# An antibody Fv against a K+ transport system NAD-binding component

The target is the NAD-binding component of a K+ transport system from Desulfobacter postgatei, possibly just one domain of it.

Target sequence: MKQFLIVGLGNFGFHLATHLYGKGHDVMAIDKSPVLVQSIKDLVTQAVIADATDGAALKELGVKNVDTAVFCSDRKKGWTH

Starting Fv, numbered sequentially along each chain: VH: QVQLKESGPGLVAPSQSLSITCTVSGFSLTLRIVNWVRQPPGKGLEWLGMIYTDGDASYNSALKSRLSISKDNSKSQVFLKMNSLHTDDTARYYCARNDKNPMAYWGQGTTLTVSS VL: DIQMTQSPASLSASVGETVTITCRASGNINNYLAWYQQKQGKSPQLLVYYASNLADGVPSRFSGSGSGTQYSLKINSLQPEDFGSYYCQHFREPPLTFGGGTKLEIK

Predicted complex (target, then binder):
Amino acid sequence: MKQFLIVGLGNFGFHLATHLYGKGHDVMAIDKSPVLVQSIKDLVTQAVIADATDGAALKELGVKNVDTAVFCSDRKKGWTH
Amino acid sequence: QVQLKESGPGLVAPSQSLSITCTVSGFSLTLRIVNWVRQPPGKGLEWLGMIYTDGDASYNSALKSRLSISKDNSKSQVFLKMNSLHTDDTARYYCARNDKNPMAYWGQGTTLTVSS
Amino acid sequence: DIQMTQSPASLSASVGETVTITCRASGNINNYLAWYQQKQGKSPQLLVYYASNLADGVPSRFSGSGSGTQYSLKINSLQPEDFGSYYCQHFREPPLTFGGGTKLEIK
């Protein structure tokens, strides 16, 4: 069992977090969207509404000693054509 | 509503094989881990193994050579198979689902008696 | 494999008393520990997960504590419905072994 932090619950982050959880890992999932956090809350160990682009926010969540952190950025901001 | 229900043969002769089915409802086997646990009469709980969402499994080290856990996601069924039965395998057999980490949802169990 | 040593094996107590059940792991389980209650003839029910978090619907008179290899379940102000068997289990890594159990009986 390893401890994972998944930041950003777009399509990739959501599936990665739920997959790691389904392999028996301890998974914390973070997104600023309350809707995305609500949708994953029962499919991971912990789901937290936070803006994780801020390093101080991560420190306040007490996320230390994680084995792996994965940051899933949204590269399509501003263009919804 | 989450439910798990075990079904098995009830009585089996020594040296034969056991097959028990756990039928689940209210959740998908592609999203949740299911465990097998047994309890001999008047004794404690013994973890047998679990099946991960991808179909891989982990087993009790002492029983690994005799156990096989598999599932059919589309039928919502998990299967426990055990070979070379002994009278010591007489127990109540449970399936249980993880929630967050530990087993939060349990079936009612099914009794297996191994007797000549 | 990590083994769980649970004590006592049996315990007699009166309604209103406070009791403590302990589990020791043969290796560090990093708070990956659960407690279960099993009433006579029933399936086990989860009481505590992650060493100290109460499962939904569990009365606040139950509390879990500990770290590393040493863990405890405390039941304050024992009620008639609390009699039965109690098991710890680690879920640090397979095999996910149980403690031997504690039978809690009415005095």

All structures and binding changes here come from a computational model that judges predicted interfaces, not from measurement.

## Contacts with target Lys23 and Leu43

Trial 1 makes the heavy-chain swap Asp56Arg, and predicted affinity falls sharply against the starting design, our first reference. Asp56, in CDR-H2, forms a salt bridge with target Lys23. Arginine reverses the charge, which probably turns attraction into repulsion, although the variant has no reliable modelled complex in which to check this. The swap is dropped.

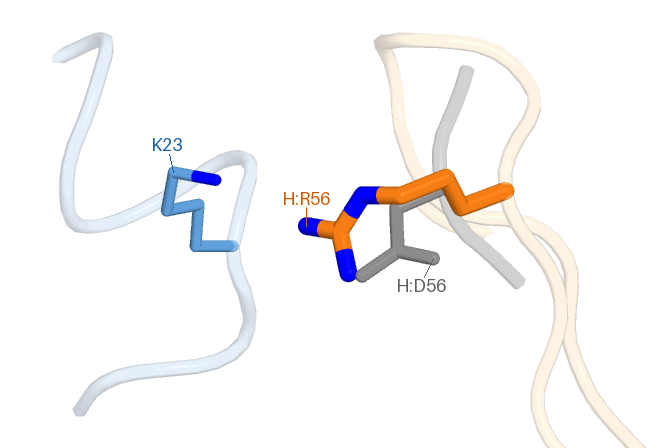
Heavy-chain Asp56Arg beside target Lys23, with the old side chain in gray, the new one in orange and target residues in blue. Each close-up shows one of several predicted models, with close polar atoms joined by dashes; the description keeps to bonds found in a majority of the models.

Trial 2, heavy-chain Leu31Pro, underperforms the reference in silico. Leu31, in CDR-H1, makes a hydrophobic contact with target Leu43. Proline is also nonpolar, but it is shorter and restricts the backbone. The model cannot place this variant with confidence, so the contacts do not tell us whether either property matters. Leu31 stays.

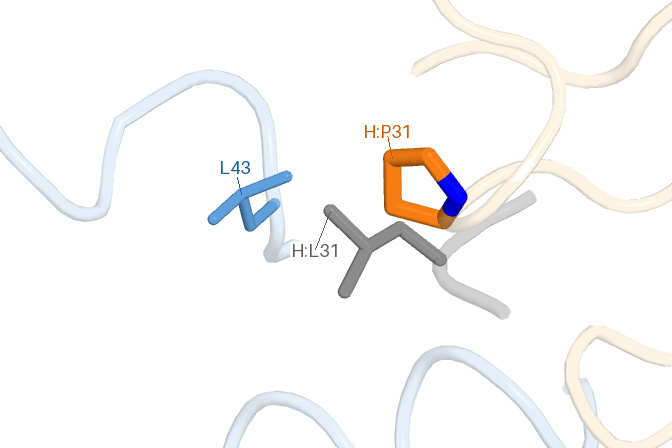
Heavy-chain Leu31Pro next to target Leu43.

## The heavy-chain loops around target Tyr21 and Gly22

In trial 3, heavy-chain Arg32Phe/Thr53Ile, computed binding goes down steeply. In the reference, Arg32 of CDR-H1 hydrogen-bonds to the backbone of target Asp42. Thr53 of CDR-H2 rests against target Gly22 and shares a backbone-to-backbone hydrogen bond with it. Both swaps replace polar side chains with hydrophobic ones, but the variant's binding geometry is uncertain, and neither can be blamed individually. The pair is set aside.

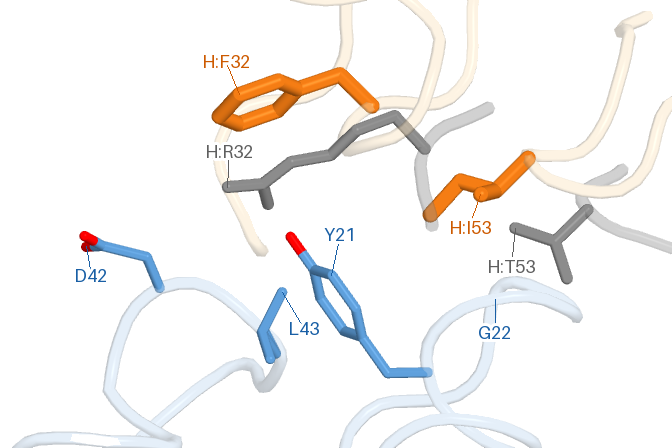
Heavy-chain Arg32Phe and Thr53Ile with target Tyr21, Gly22, Asp42 and Leu43.

Trial 4, heavy-chain Thr53Ala/Lys100Leu, is predicted to diminish binding greatly. Lys100, in CDR-H3, forms a salt bridge with target Asp42 and hydrogen-bonds to the backbone of target Lys41, while its own backbone bonds to target Tyr21. Leucine cannot supply the side-chain polar contacts, and alanine offers less surface to target Gly22. Losing the lysine is a plausible cause, but the swaps come together and no dependable complex emerges. The starting design remains the reference.

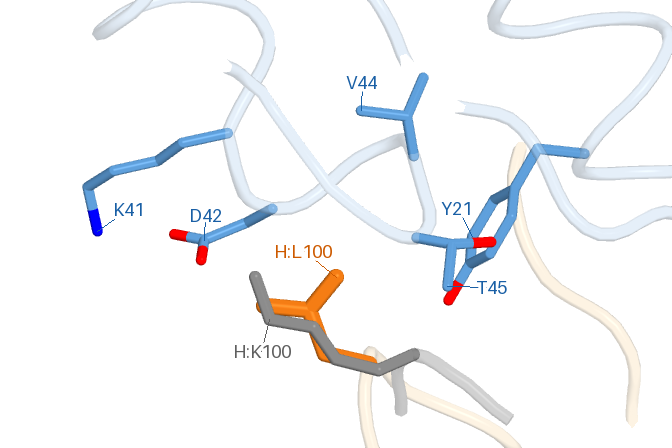
Heavy-chain Lys100Leu, laid onto the reference pose, with target Tyr21, Lys41, Asp42, Val44 and Thr45.

Trial 5 combines heavy-chain Thr53Ile/Asp99His/Asn101Phe, and predicted binding is improved. In CDR-H3, Asn101 only grazes target Tyr21 and Thr45, whereas Phe101 lies against target Met1, Tyr21, Gly24, His25 and Asp26. Ile53 retains the contact and backbone hydrogen bond with target Gly22 and also reaches target His19. Position 99 stays peripheral: aspartate brushes target Tyr21, and histidine brushes both Tyr21 and Asp42.

The broad surface covered by the phenyl ring is the most visible change and a reasonable explanation, though no variant separates it from the other swaps. All three are carried forward in the new reference.

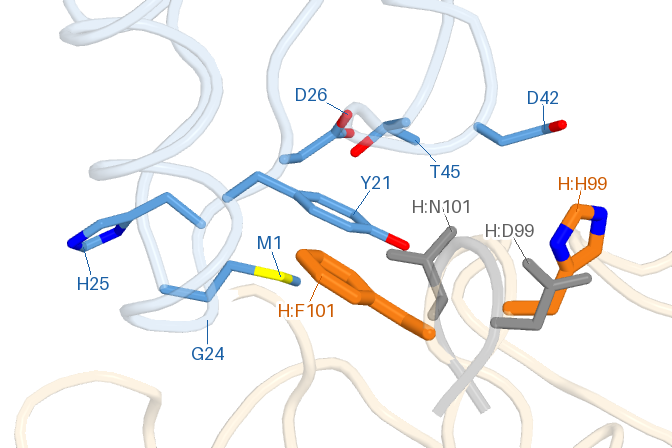
Heavy-chain Asn101Phe and Asp99His with target Met1, Tyr21, Gly24, His25, Asp26, Asp42 and Thr45.

With heavy-chain Leu31Ala/Asn98Leu in trial 6, predicted binding is strongly reduced. Alanine leaves little side chain to meet target Leu43, and leucine cannot reproduce the hydrogen bond from Asn98, in CDR-H3, to target Tyr21. Either loss could contribute, and without a trustworthy structure we cannot choose between them. Neither swap is kept.

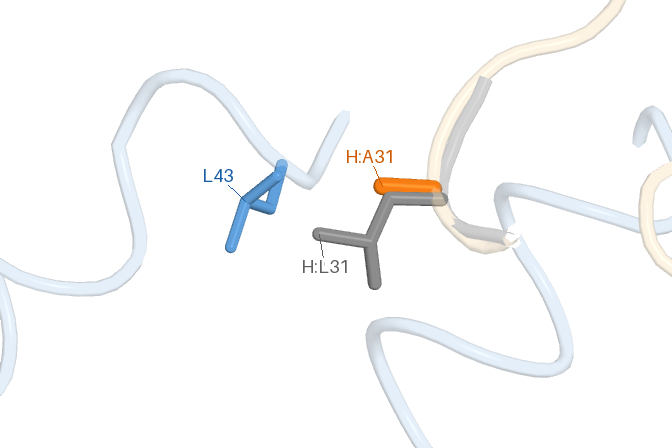
Heavy-chain Leu31Ala, laid onto the reference pose, beside target Leu43.

## Polar contacts with target Asp42, Lys23 and Asp26

Trial 7 introduces heavy-chain Arg32Asp/Asp54Lys, and computed binding goes down by a wide margin. Both swaps reverse a charge. Aspartate at 32 gives up the hydrogen bond to the target Asp42 backbone and puts a negative charge near that acidic residue. Lysine at 54, in CDR-H2, replaces a salt bridge to target Lys23 with a like charge. Repulsion at either site is a sensible inference, though the model finds no convincing arrangement for the complex. The reference stands.

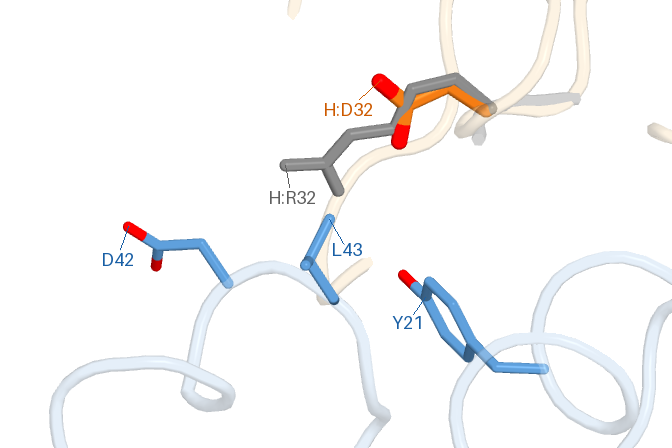
Heavy-chain Arg32Asp, laid onto the reference pose, with target Tyr21, Asp42 and Leu43.

Trial 8 pairs heavy-chain Asp54Leu with light-chain Tyr32Gln and underperforms badly in silico. Leucine removes the charge that Asp54 presents to target Lys23. Light-chain Tyr32, in CDR-L1, sits against target Met1 and Asp26 and hydrogen-bonds to target Gln3 and Asp26. Glutamine can form hydrogen bonds, but it lacks the ring's flat surface and reach. The variant's placement is unresolved, so both explanations remain open, and both swaps are discarded.

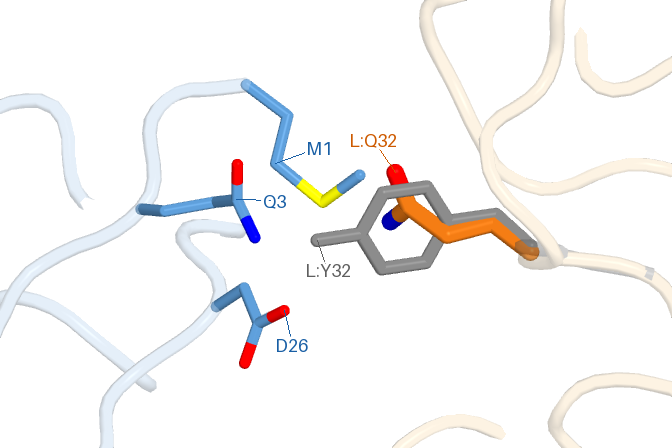
Light-chain Tyr32Gln, laid onto the reference pose, with target Met1, Gln3 and Asp26.

For trial 9, heavy-chain Ile53Glu/Asp56Pro with light-chain Tyr32Phe, predicted affinity falls a long way. Glutamate puts a charge where isoleucine covers target His19 and Gly22, and proline removes the Asp56 salt bridge to target Lys23. Phenylalanine keeps the light-chain ring but lacks the hydroxyl that bonds to target Gln3 and Asp26. With several changes and no secure model, this trial cannot show that the hydroxyl itself is required. The trial 5 design is still the reference.

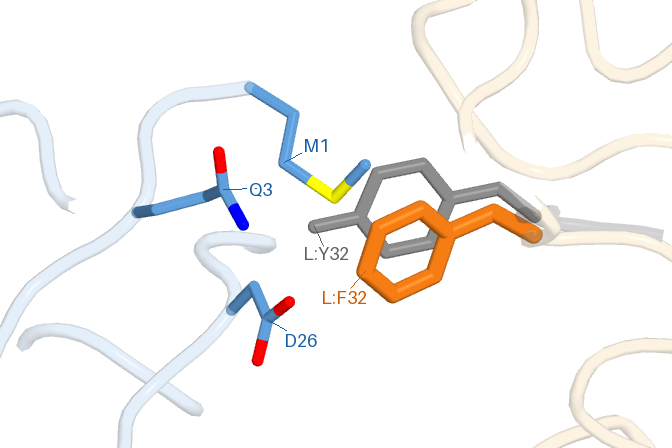
Light-chain Tyr32Phe, laid onto the reference pose, with target Met1, Gln3 and Asp26.

## CDR-H2 and neighbouring CDR-H1

Trial 10 is the single heavy-chain swap Tyr52Asp, and it is predicted to boost binding. Tyr52 leans against target Lys23. Asp52 preserves that contact and adds a salt bridge, joining heavy-chain Asp54 and Asp56 around the same lysine. Elsewhere, heavy-chain Asp54 gains a hydrogen bond to target His19, and heavy-chain Lys100 gains hydrogen bonds to the backbone of target Lys41 and Val44.

Because this swap stands alone, it earns the credit. Better charge complementarity is the likely reason, perhaps helped by a small resettling of the interface. This design becomes the reference.

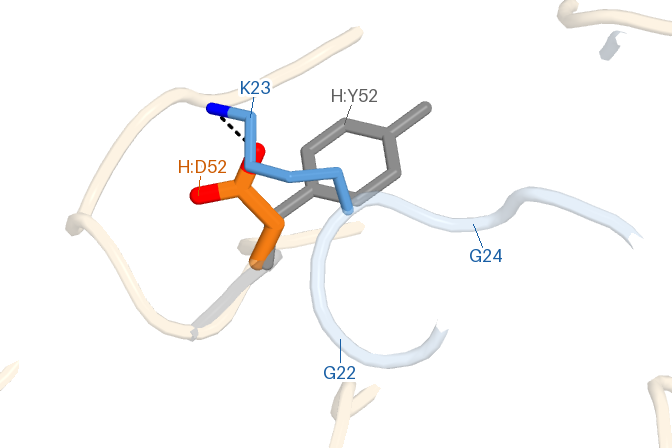
Heavy-chain Tyr52Asp with target Gly22, Lys23 and Gly24.

Trial 11 applies heavy-chain Leu31Pro to this reference, and predicted binding is essentially unchanged. Proline touches target Leu43 as leucine does. Heavy-chain Ile53 picks up a contact with target Lys23, while heavy-chain Lys100 loses its bond to the target Val44 backbone. The same swap was unfavorable in trial 2, so its effect appears to depend on the rest of the binder. It is not adopted.

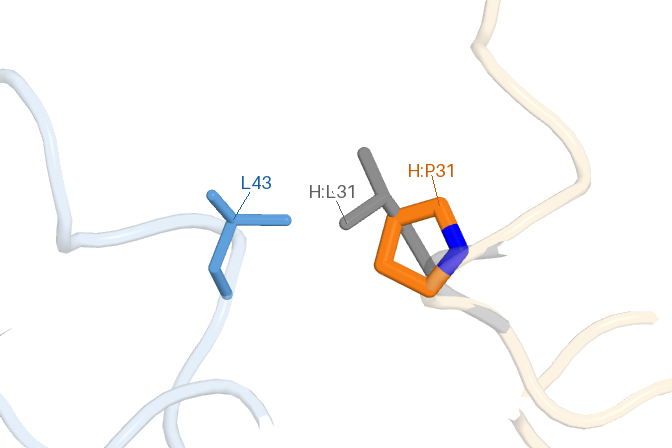
Heavy-chain Leu31Pro beside target Leu43.

In trial 12, heavy-chain Ile53Leu/Asp54Ala with light-chain Tyr32Met, computed binding drops heavily. Alanine can form neither the salt bridge to target Lys23 nor the hydrogen bond to target His19. Leucine changes the branching of the side chain over target Gly22, and methionine lacks the ring and hydroxyl that tyrosine offers target Met1, Gln3 and Asp26. No credible complex is available to apportion the loss, and the reference is retained.

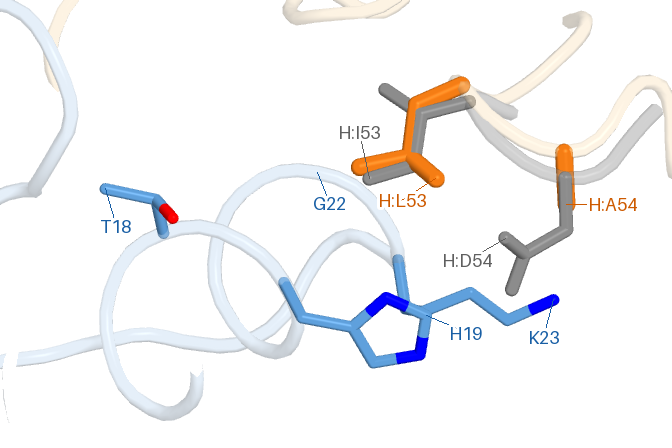
Heavy-chain Ile53Leu and Asp54Ala with target Thr18, His19, Gly22 and Lys23.

## CDR-H1 and the surface around target Asp42 and Leu43

Trial 13 joins heavy-chain Arg32Leu/Ile53Gly to light-chain Tyr32Lys, and predicted binding is greatly reduced. Here there is a modelled complex to inspect. Heavy-chain Leu32 contacts target Tyr21 instead of bonding to the target Asp42 backbone. Gly53 keeps the backbone hydrogen bond to target Gly22 but loses isoleucine's packing. Light-chain Lys32 only skims target Met1, Gln3 and Asp26, with no salt bridge despite the nearby acid.

Other contacts shift as well. Heavy-chain Lys100 loses its bonds to the backbone of target Val44 and Thr45, and heavy-chain Phe101 leaves target Met1. New contacts from heavy-chain Met50 to target Met1, heavy-chain His99 to target Asp42 and light-chain Tyr50 to target Asp26 apparently do not compensate. None of these swaps is carried forward.

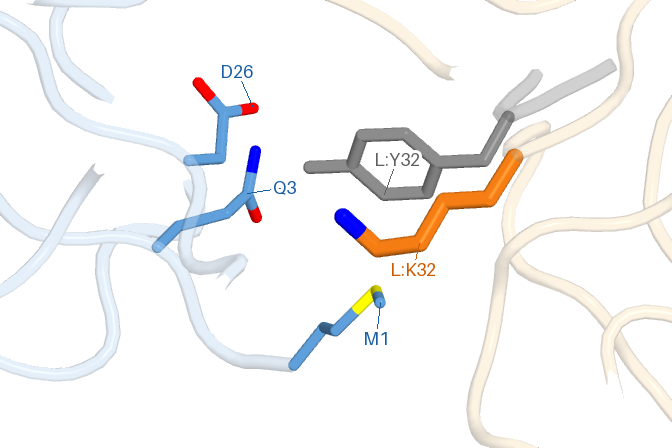
Light-chain Tyr32Lys with target Met1, Gln3 and Asp26.

Trial 14, heavy-chain Arg32Phe/Pro102Ala, outperforms the reference in silico. Phe32 trades the hydrogen bond to the target Asp42 backbone for hydrophobic contact with target Leu43. Position 102, in CDR-H3, has no persistent target contact as either proline or alanine, though the swap could alter the loop's flexibility. Neighbouring Phe101 gains contact with target Gly24, while heavy-chain Lys100 loses packing against target Thr45 and light-chain Tyr32 loses its bond to target Gln3.

Covering target Leu43 may help, but the two swaps are not separated, and both enter the new reference. Notice that Arg32Phe and Thr53Ile, which fared poorly together in trial 3, now coexist in a favored design.

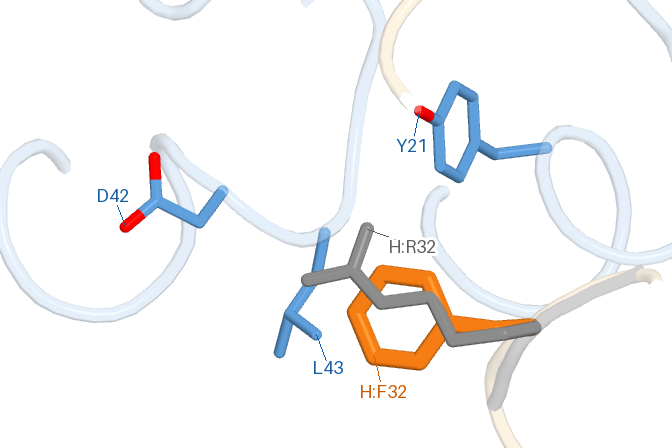
Heavy-chain Arg32Phe with target Tyr21, Asp42 and Leu43.

Trial 15 makes heavy-chain Leu31Pro alongside Phe32, and computed binding stays about level. Proline again maintains the contact with target Leu43, and heavy-chain Ile53 again gains one with target Lys23. Either nonpolar residue seems adequate in this setting, and Leu31 is retained.

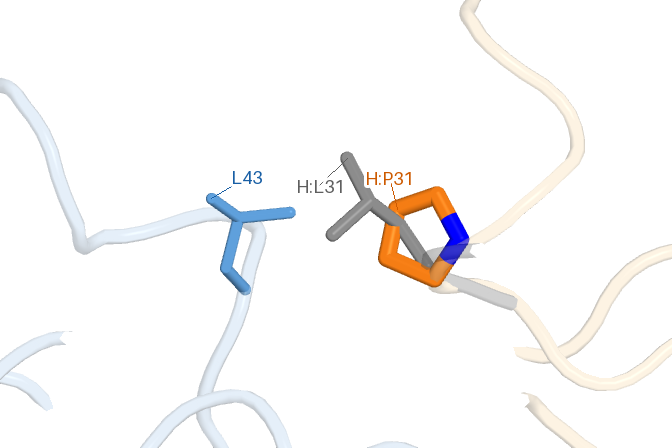
Heavy-chain Leu31Pro against target Leu43.

## The interface as a whole

The best design is that of trial 14, carrying heavy-chain Arg32Phe/Tyr52Asp/Thr53Ile/Asp99His/Asn101Phe/Pro102Ala with the original light chain. Its predicted binding is much improved over the start, and its modelled interface is of moderate confidence.

Final Fv: VH: QVQLKESGPGLVAPSQSLSITCTVSGFSLTLFIVNWVRQPPGKGLEWLGMIDIDGDASYNSALKSRLSISKDNSKSQVFLKMNSLHTDDTARYYCARNHKFAMAYWGQGTTLTVSS VL: DIQMTQSPASLSASVGETVTITCRASGNINNYLAWYQQKQGKSPQLLVYYASNLADGVPSRFSGSGSGTQYSLKINSLQPEDFGSYYCQHFREPPLTFGGGTKLEIK

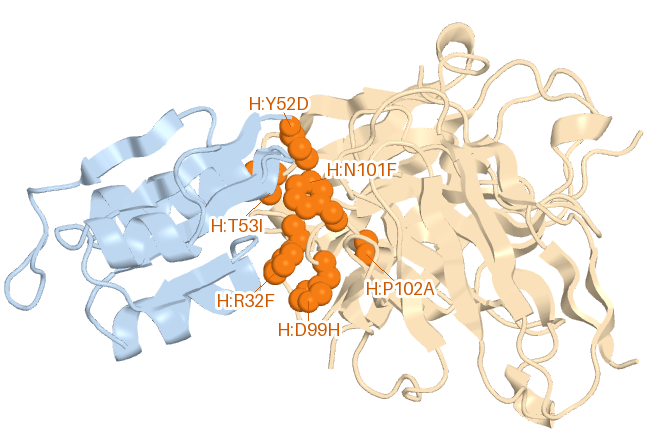
The whole final complex, with the target in pale blue, the binder in pale orange and side chains that differ from the start as orange spheres.

The predictions favor acidic side chains at heavy-chain 52, 54 and 56 around target Lys23, with the clearest evidence from the single swaps at 52 and 56. Beside them, they favor isoleucine at heavy-chain 53, which joins heavy-chain Ile33 against target Gly22 and also reaches target His19.

Target Leu43 is met by nonpolar residues: leucine at heavy-chain 31, or proline in some backgrounds, and phenylalanine at heavy-chain 32. In CDR-H3, the favored design has Lys100 bonding to the backbone of target Lys41, Val44 and Thr45, and Phe101 spread across target Met1, Gly24, His25, Asp26 and Thr45. Light-chain Tyr32 supplies a ring for target Met1 and a hydroxyl for target Asp26. These preferences rest mostly on combined swaps and are less certain.

The predictions argue against placing positive charge near target Lys23 or removing the acids that surround it. They also disfavor every variant that replaces heavy-chain Asn98, heavy-chain Lys100 or light-chain Tyr32, although none of those positions is changed alone.